# Antibody Fv variants against an McjB C-terminal domain-containing protein

The target was a microcin J25-processing protein McjB C-terminal domain-containing protein, or possibly one domain of it.

Target sequence: MTTEQVLAHRPSRLGRRLTVLAVVAFARVLAHRSPDLICRVLRRISRGARPATRQEAAAARRDTVANSAFCAGPVGCLPRSIATALLCRQRGAWPDWVAGVRRHPPFGAHAWVEVDGVAVDEPYPDGFHIPMLTVRSPSR

Starting Fv: VH: QVQLVQSGAEVKKPGASVKVSCKAFGKTSTVYSIHWVRQAPGQGLEWVGWIAIGTGYTNYAQKFQGRVTMTRDTSISTAYMELSRLRSDDTAVYYCARADFWIGSPFAMDYWGQGTMVTVSS VL: DIQMTQSPSSVSASVGDRVTIACRASQSIGGYLNWYQQRPGKAPQLLIYAASNLYSGVPSRFSGSGSGTDFTLTINSLQPEDFATYYCQQQYSYPATFGGGTKLEIK

The predicted pose of the binder on its target:
Amino acid sequence: MTTEQVLAHRPSRLGRRLTVLAVVAFARVLAHRSPDLICRVLRRISRGARPATRQEAAAARRDTVANSAFCAGPVGCLPRSIATALLCRQRGAWPDWVAGVRRHPPFGAHAWVEVDGVAVDEPYPDGFHIPMLTVRSPSR
Amino acid sequence: QVQLVQSGAEVKKPGASVKVSCKAFGKTSTVYSIHWVRQAPGQGLEWVGWIAIGTGYTNYAQKFQGRVTMTRDTSISTAYMELSRLRSDDTAVYYCARADFWIGSPFAMDYWGQGTMVTVSS
Amino acid sequence: DIQMTQSPSSVSASVGDRVTIACRASQSIGGYLNWYQQRPGKAPQLLIYAASNLYSGVPSRFSGSGSGTDFTLTINSLQPEDFATYYCQQQYSYPATFGGGTKLEIK
């Protein structure tokens, strides 16, 4: 069995890109909903997942940013965080999804993912935001 | 729709403690934070602090730091505020309020409890 | 702490009048300001959030404006139920301080 036969069981780079775009589109639609609905949907989707590794969450976040200028931009944190968690879910995993507010002025809502209590690839120091909502990995 | 119902009035002596409860009814899953605001008789509103329901994180106004503790019991949709070492100037109505997470800021208090009168006298 | 100064402290007006209430912050708070109405003996109620957004169910005669340090609440064509005390509150930083209130009285 050749390496190319093994790769035939994986999404192509184009197929993976299309998958990421579809996930981002869904995340953007969901991001327009109330925080309660967002949390209910994410909790349902997270059922049965194992905890994500930091590497999985970081890769999902990079894919999201690379394939969506909106999610990479200054107002895209909510759909970015949702898409990141959903991409992890497609691989059977779930990072902790977190939404909160800036600790210091100007106050604003932010959303991100965590692994082992540590934010994944966020440009902020620890404690910069106060967590308000969490959808944790269901295992343990 | 959320309704916040608070515990009844309390009369306390200086030096005592009081614990006020705030129970949520209705769509309690939409209660992400509870803020506590007090109002002395004939006076304005004073923010005491808040608690994030999901995490238990708290932040208190400096003047209450060390005397106030805010907790919650998510199994019964109830938040608590305990104020210790009571003084006569703690006499006030104590309100709990839900702050809607996405309405401009987490401090926009859209549902309020009925208030709990706490009277501190010797 | 950010100090919130309301003016006037009280105002007398008649049904049908237009009233404006000012709120000034001791430092810039952007648009992070809420307005509340408190009728005698009742809990406060949210009127305006984020300086200018009318809360659901609030009559359109209420409006808010301003940014930075200077904010106003305007009530067009006062109704009998509008006689109450009005509070601004900054939501920019902790503690989330309130203004001293403006009591709106009949005549």

Numbering runs sequentially along each chain. Binder residues are marked HC (heavy chain) or LC (light chain), and unmarked residues belong to the target.

The site was largely nonpolar. It comprised a strand surface including V101 and I130 to L133, a loop from R103 to G108, and helical residues such as P35, D36 and L78. All structures, and the direction of every change in binding, came from computation and were never checked by experiment.

Each design was made from the reference, meaning the best variant so far, and compared with it. The starting Fv was the first reference.

## 1. HC T30->S

HC T30->S left predicted binding about the same and was not kept. Threonine had rested against target D36, whereas serine, a methyl group smaller, found no lasting partner. LC Y32 also lost its hydrogen bond to the target F107 backbone, so neither contact seemed essential here.

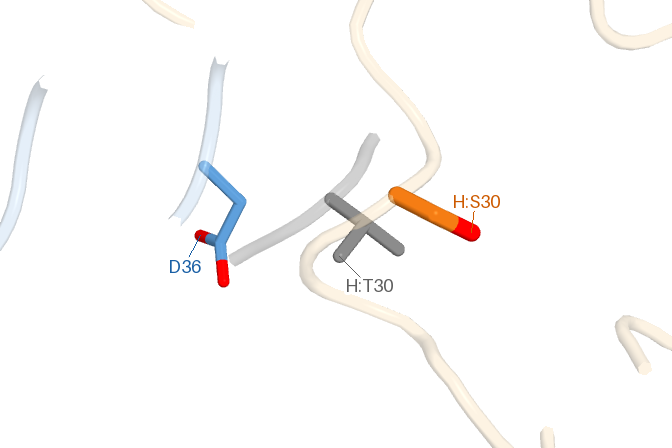
HC T30->S near target D36, with the old side chain gray, the new one orange and target residues blue. Only one of the repeated predictions is pictured each time, with dashes for its possible hydrogen bonds; some don't hold up in repeat predictions, and the text doesn't count them.

## 2. HC Y32->V

HC Y32->V gave a poorer predicted binder. This CDR-H1 tyrosine had touched target P35 and L133 and hydrogen-bonded to the D36 backbone. Valine lacks both its reach and its hydroxyl, a plausible cause, although the variant could not be placed reliably.

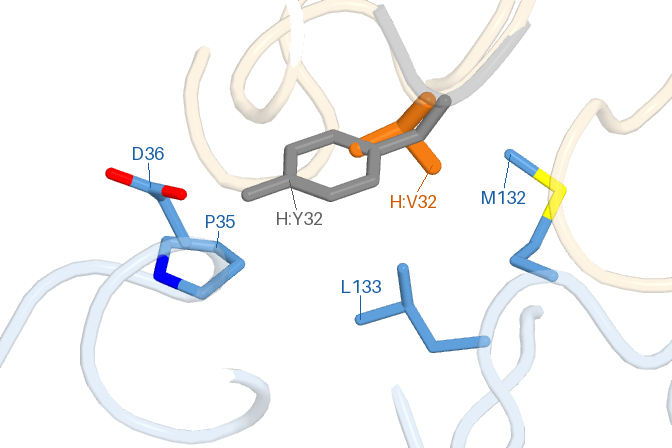
HC Y32->V with target P35, D36, M132 and L133.

## 3. LC A96->L

LC A96->L was computed to be favorable and entered the reference. Alanine in CDR-L3 had made no stable contact, while the longer leucine just reached target F107. Elsewhere, HC Y32 gained M132 but lost its D36 hydrogen bond, HC W102 gained L133, and HC F101 left P35. The benefit may therefore have been partly indirect.

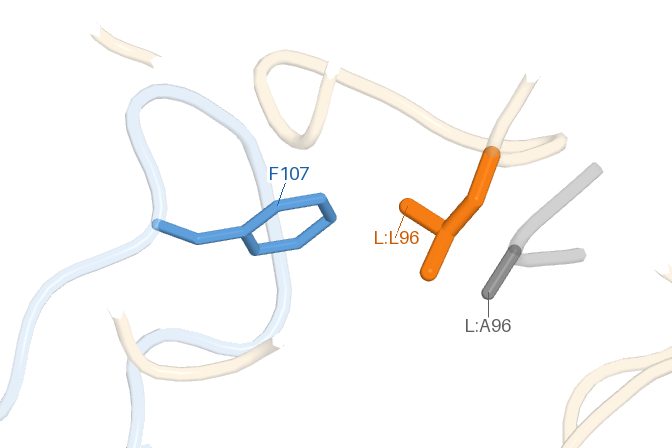
LC A96->L beside target F107.

## 4. HC A52->L

The predicted effect of HC A52->L was negative. Alanine in CDR-H2 had only grazed target I130 and M132. Leucine may have been too bulky among the neighbors it had in this reference, but no dependable structure emerged to show that.

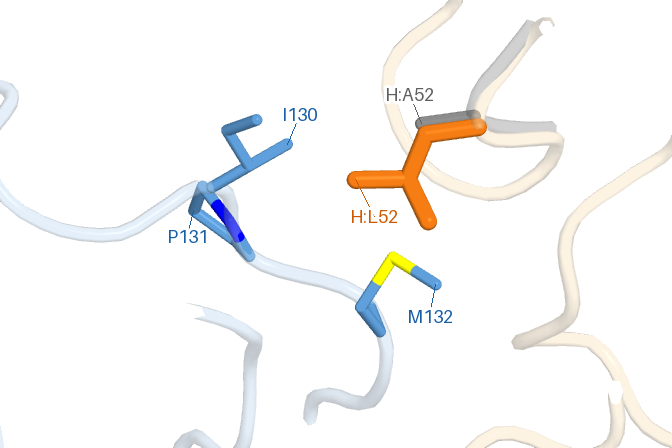
HC A52->L, overlaid on the reference pose, with target I130, P131 and M132.

## 5. HC S29->Q

With HC S29->Q, the Fv was less likely to bind, by the model. The CDR-H1 serine had hydrogen-bonded to target D36. Glutamine can also donate such a bond, but perhaps its length suited the spacing poorly; its own contacts remained uncertain.

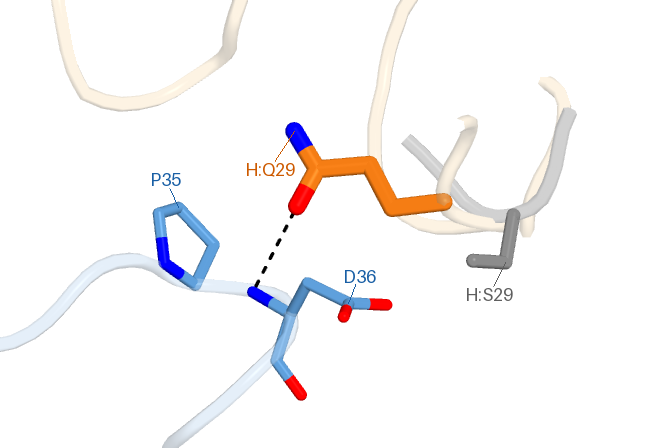
HC S29->Q near target P35 and D36.

## 6. HC F101->K

HC F101->K was computed to be unfavorable. The CDR-H3 ring had lain against target A99, G100, A109, M132 and L133. The variant had no trustworthy pose, but burying a charge on so nonpolar a patch was probably costly.

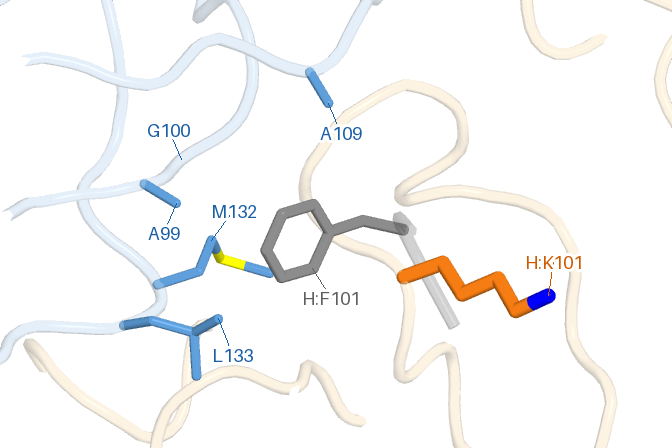
HC F101->K, overlaid on the reference pose, with target A99, G100, A109, M132 and L133.

## 7. LC Y32->F

LC Y32->F produced a far poorer predicted binder. The CDR-L1 tyrosine had contacted target P106 and hydrogen-bonded to the target F107 backbone. Without the hydroxyl, the complex could not be modelled with confidence. Losing that bond may have contributed, though design 1 had shed it without a clear penalty.

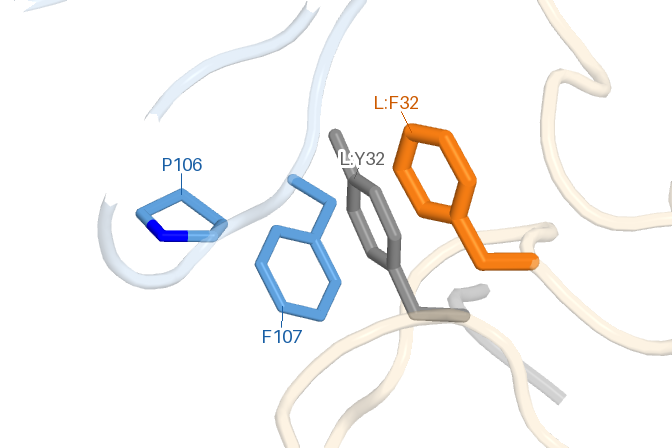
LC Y32->F beside target P106 and F107.

## 8. HC T55->L

HC T55->L had a strongly negative predicted effect. Threonine in CDR-H2 had sat against target P131, and the variant's placement was unresolved. A larger, wholly nonpolar side chain may have fitted badly, but that contact alone did not explain so large a drop.

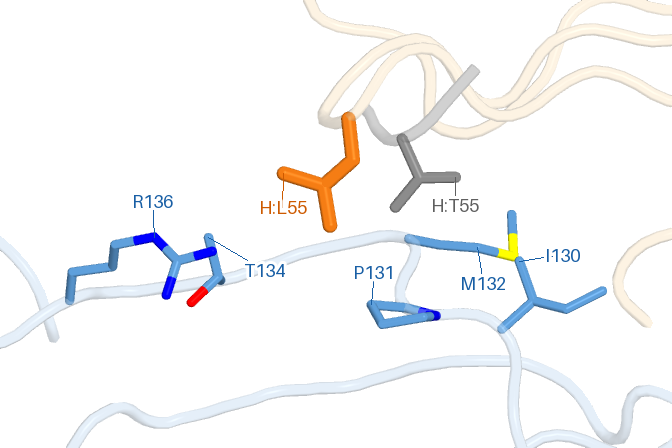
HC T55->L with target I130, P131, M132, T134 and R136.

## 9. HC F107->I

HC F107->I made a better predicted binder, which became the reference. The CDR-H3 phenylalanine had touched target V101 and F107; isoleucine met target F107 and G108, and the Fv shifted. HC V31 gained P35 and L133, and HC W50 reached target F107. Meanwhile, HC S29 and HC T30 let go of D36, and HC Y32 left P35. The smaller, branched side chain may have allowed a better overall seating.

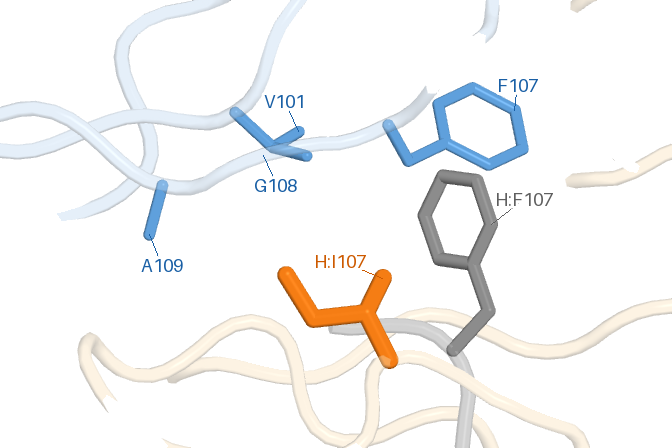
HC F107->I with target V101, F107, G108 and A109.

## 10. LC Y32->L

By the model, LC Y32->L made binding far less likely. Tyrosine had still leaned on target P106, and no reliable arrangement was found with leucine. Aromatic rings stack well against proline, so losing the flat face was a plausible cause.

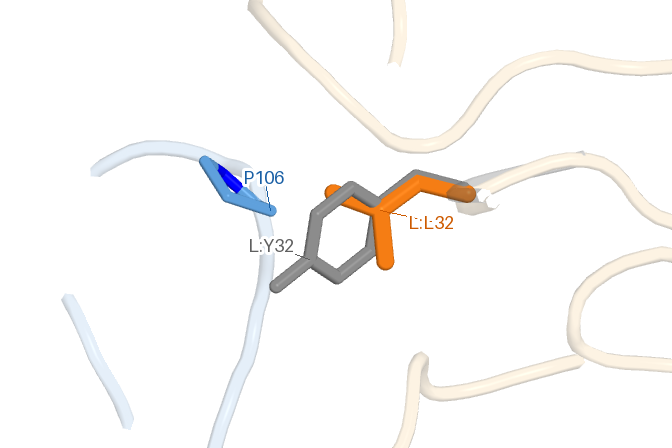
LC Y32->L, overlaid on the reference pose, beside target P106.

## 11. LC Y32->F

LC Y32->F, now in the shifted reference, was computed to be about neutral. Phenylalanine held target P106 as tyrosine had. Unlike in design 7, there was no backbone hydrogen bond to lose, suggesting that the ring sufficed in this pose. The reference kept tyrosine.

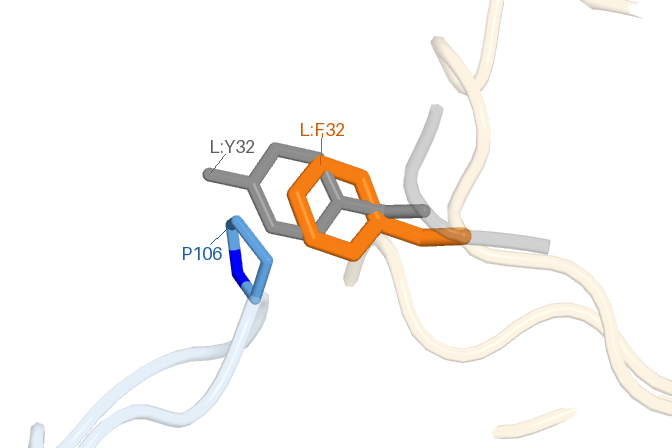
LC Y32->F beside target P106.

## 12. LC Y94->M

LC Y94->M was computed to be highly unfavorable. This CDR-L3 tyrosine had hydrogen-bonded to the target R103 backbone and nestled against target R103, H104, P105 and F107. Methionine kept none of this. Heavy-chain contacts also rearranged, with HC T55 bonding to the P131 backbone and HC V31 leaving P35 and L133, but apparently nothing replaced the hold on the loop.

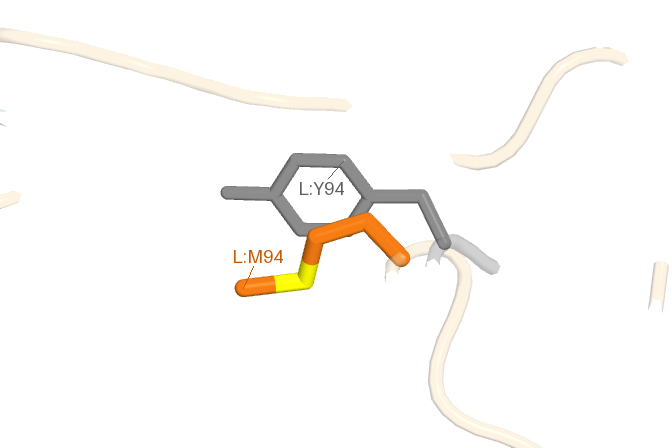
LC Y94->M, with the reference binder overlaid on the new pose and no target residue close enough to draw.

## 13. HC I103->F

HC I103->F yielded a far better predicted binder and was carried forward. Isoleucine in CDR-H3 had touched target L78 and A109. Phenylalanine retained both and added C77, H110 and A111. The broader ring probably filled the space between helix and strand more completely.

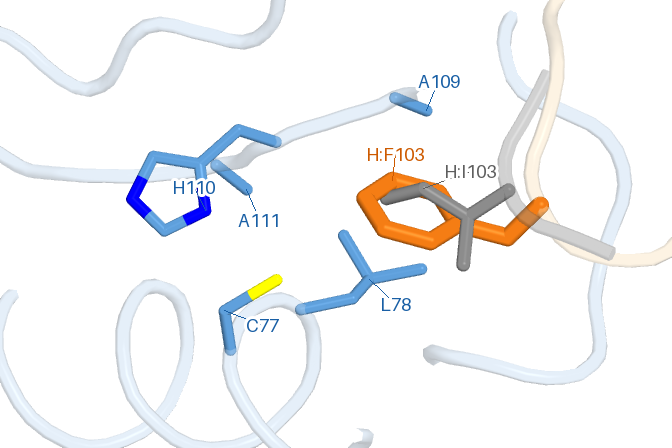
HC I103->F with target C77, L78, A109, H110 and A111.

## 14. HC W102->M

For HC W102->M, the predicted effect was strongly negative. Tryptophan had spanned target P35, L78, A99 and L133, whereas methionine merely brushed A109. HC F101 picked up P35 and A99 but lost target F107, and HC F103 lost C77. A thin, flexible chain seemed unable to stand in for the wide indole, despite being hydrophobic.

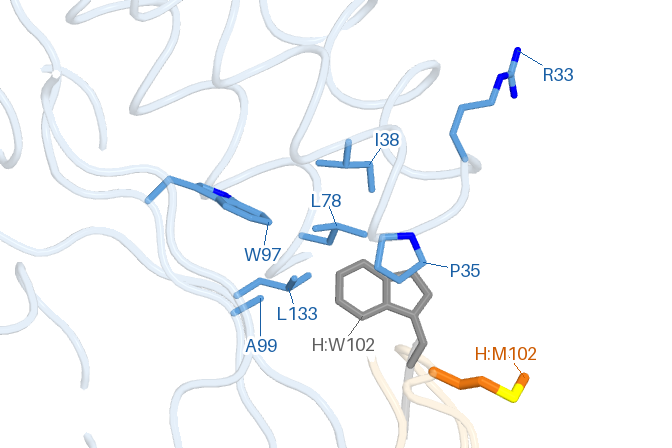
HC W102->M with target residues including P35, L78, A99 and L133.

## 15. HC A52->L/HC F101->L

The pair HC A52->L/HC F101->L was computed to be favorable and joined the reference. HC A52 had contacted only target M132, and leucine added V101 and I130. At HC position 101, leucine kept V101 but gave up target F107.

Since both leucines touched V101, shrinking one residue may have made room to enlarge the other. However, the pose had also changed since HC A52->L fared poorly in design 4, so neither replacement could be credited alone.

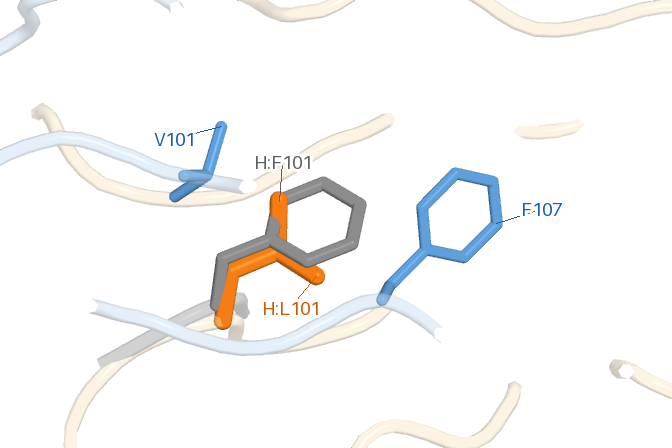
HC F101->L with target V101 and F107.

## 16. HC T55->N/LC Y92->E

With HC T55->N/LC Y92->E, the Fv was about as likely to bind, by the model, and the reference stood. HC T55 had pressed on target I130, while asparagine only skimmed I130, P131 and M132. In CDR-L3, glutamate maintained tyrosine's contact with P106. Both positions appeared to tolerate these polar residues, though opposing effects could have cancelled.

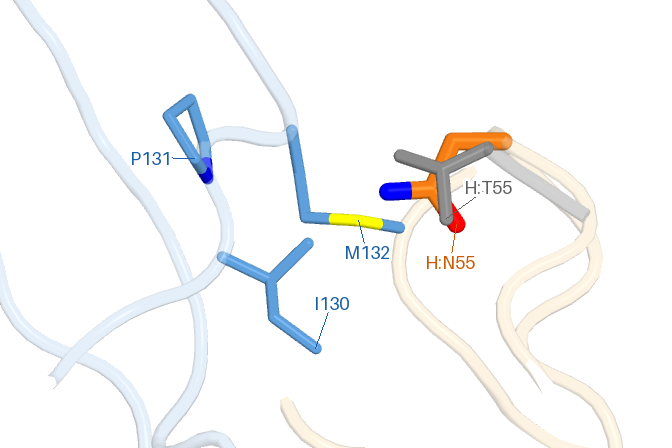
HC T55->N near target I130, P131 and M132.

## The best design and what the target favored

Design 15 was the best overall, a far better predicted binder than the start, with a confidently modelled interface. It carried HC A52->L/HC F101->L/HC I103->F/HC F107->I/LC A96->L.

Final Fv: VH: QVQLVQSGAEVKKPGASVKVSCKAFGKTSTVYSIHWVRQAPGQGLEWVGWILIGTGYTNYAQKFQGRVTMTRDTSISTAYMELSRLRSDDTAVYYCARADLWFGSPIAMDYWGQGTMVTVSS VL: DIQMTQSPSSVSASVGDRVTIACRASQSIGGYLNWYQQRPGKAPQLLIYAASNLYSGVPSRFSGSGSGTDFTLTINSLQPEDFATYYCQQQYSYPLTFGGGTKLEIK

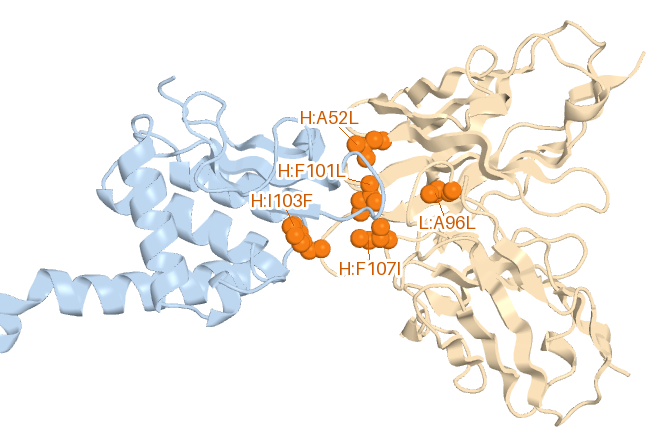
The final complex, with the target pale blue, the binder pale orange and side chains that differ from the start as orange spheres.

The predictions favored a hydrophobic CDR-H3 with carefully placed bulk: large aromatics at HC W102 and HC F103 around target L78, and a smaller aliphatic residue at HC I107. On the strands, they favored HC L52 and HC L101 together against V101, with HC V31, HC Y57 and the small, polar HC T55 along the stretch from I130 to L133. The target loop was best served by LC Y94, with its ring and backbone hydrogen bond, an aromatic at LC position 32 against P106, and LC L96 joining HC W50 on target F107.

The predictions argued against removing the rings of HC W102, LC Y94 or LC Y32. In the earlier pose, they also disfavored lysine at HC position 101, leucine at HC 55, valine at HC 32 and glutamine at HC 29. Because the same replacement could fare differently as its neighbors and the pose changed, these preferences were best supported in the setting where each was computed.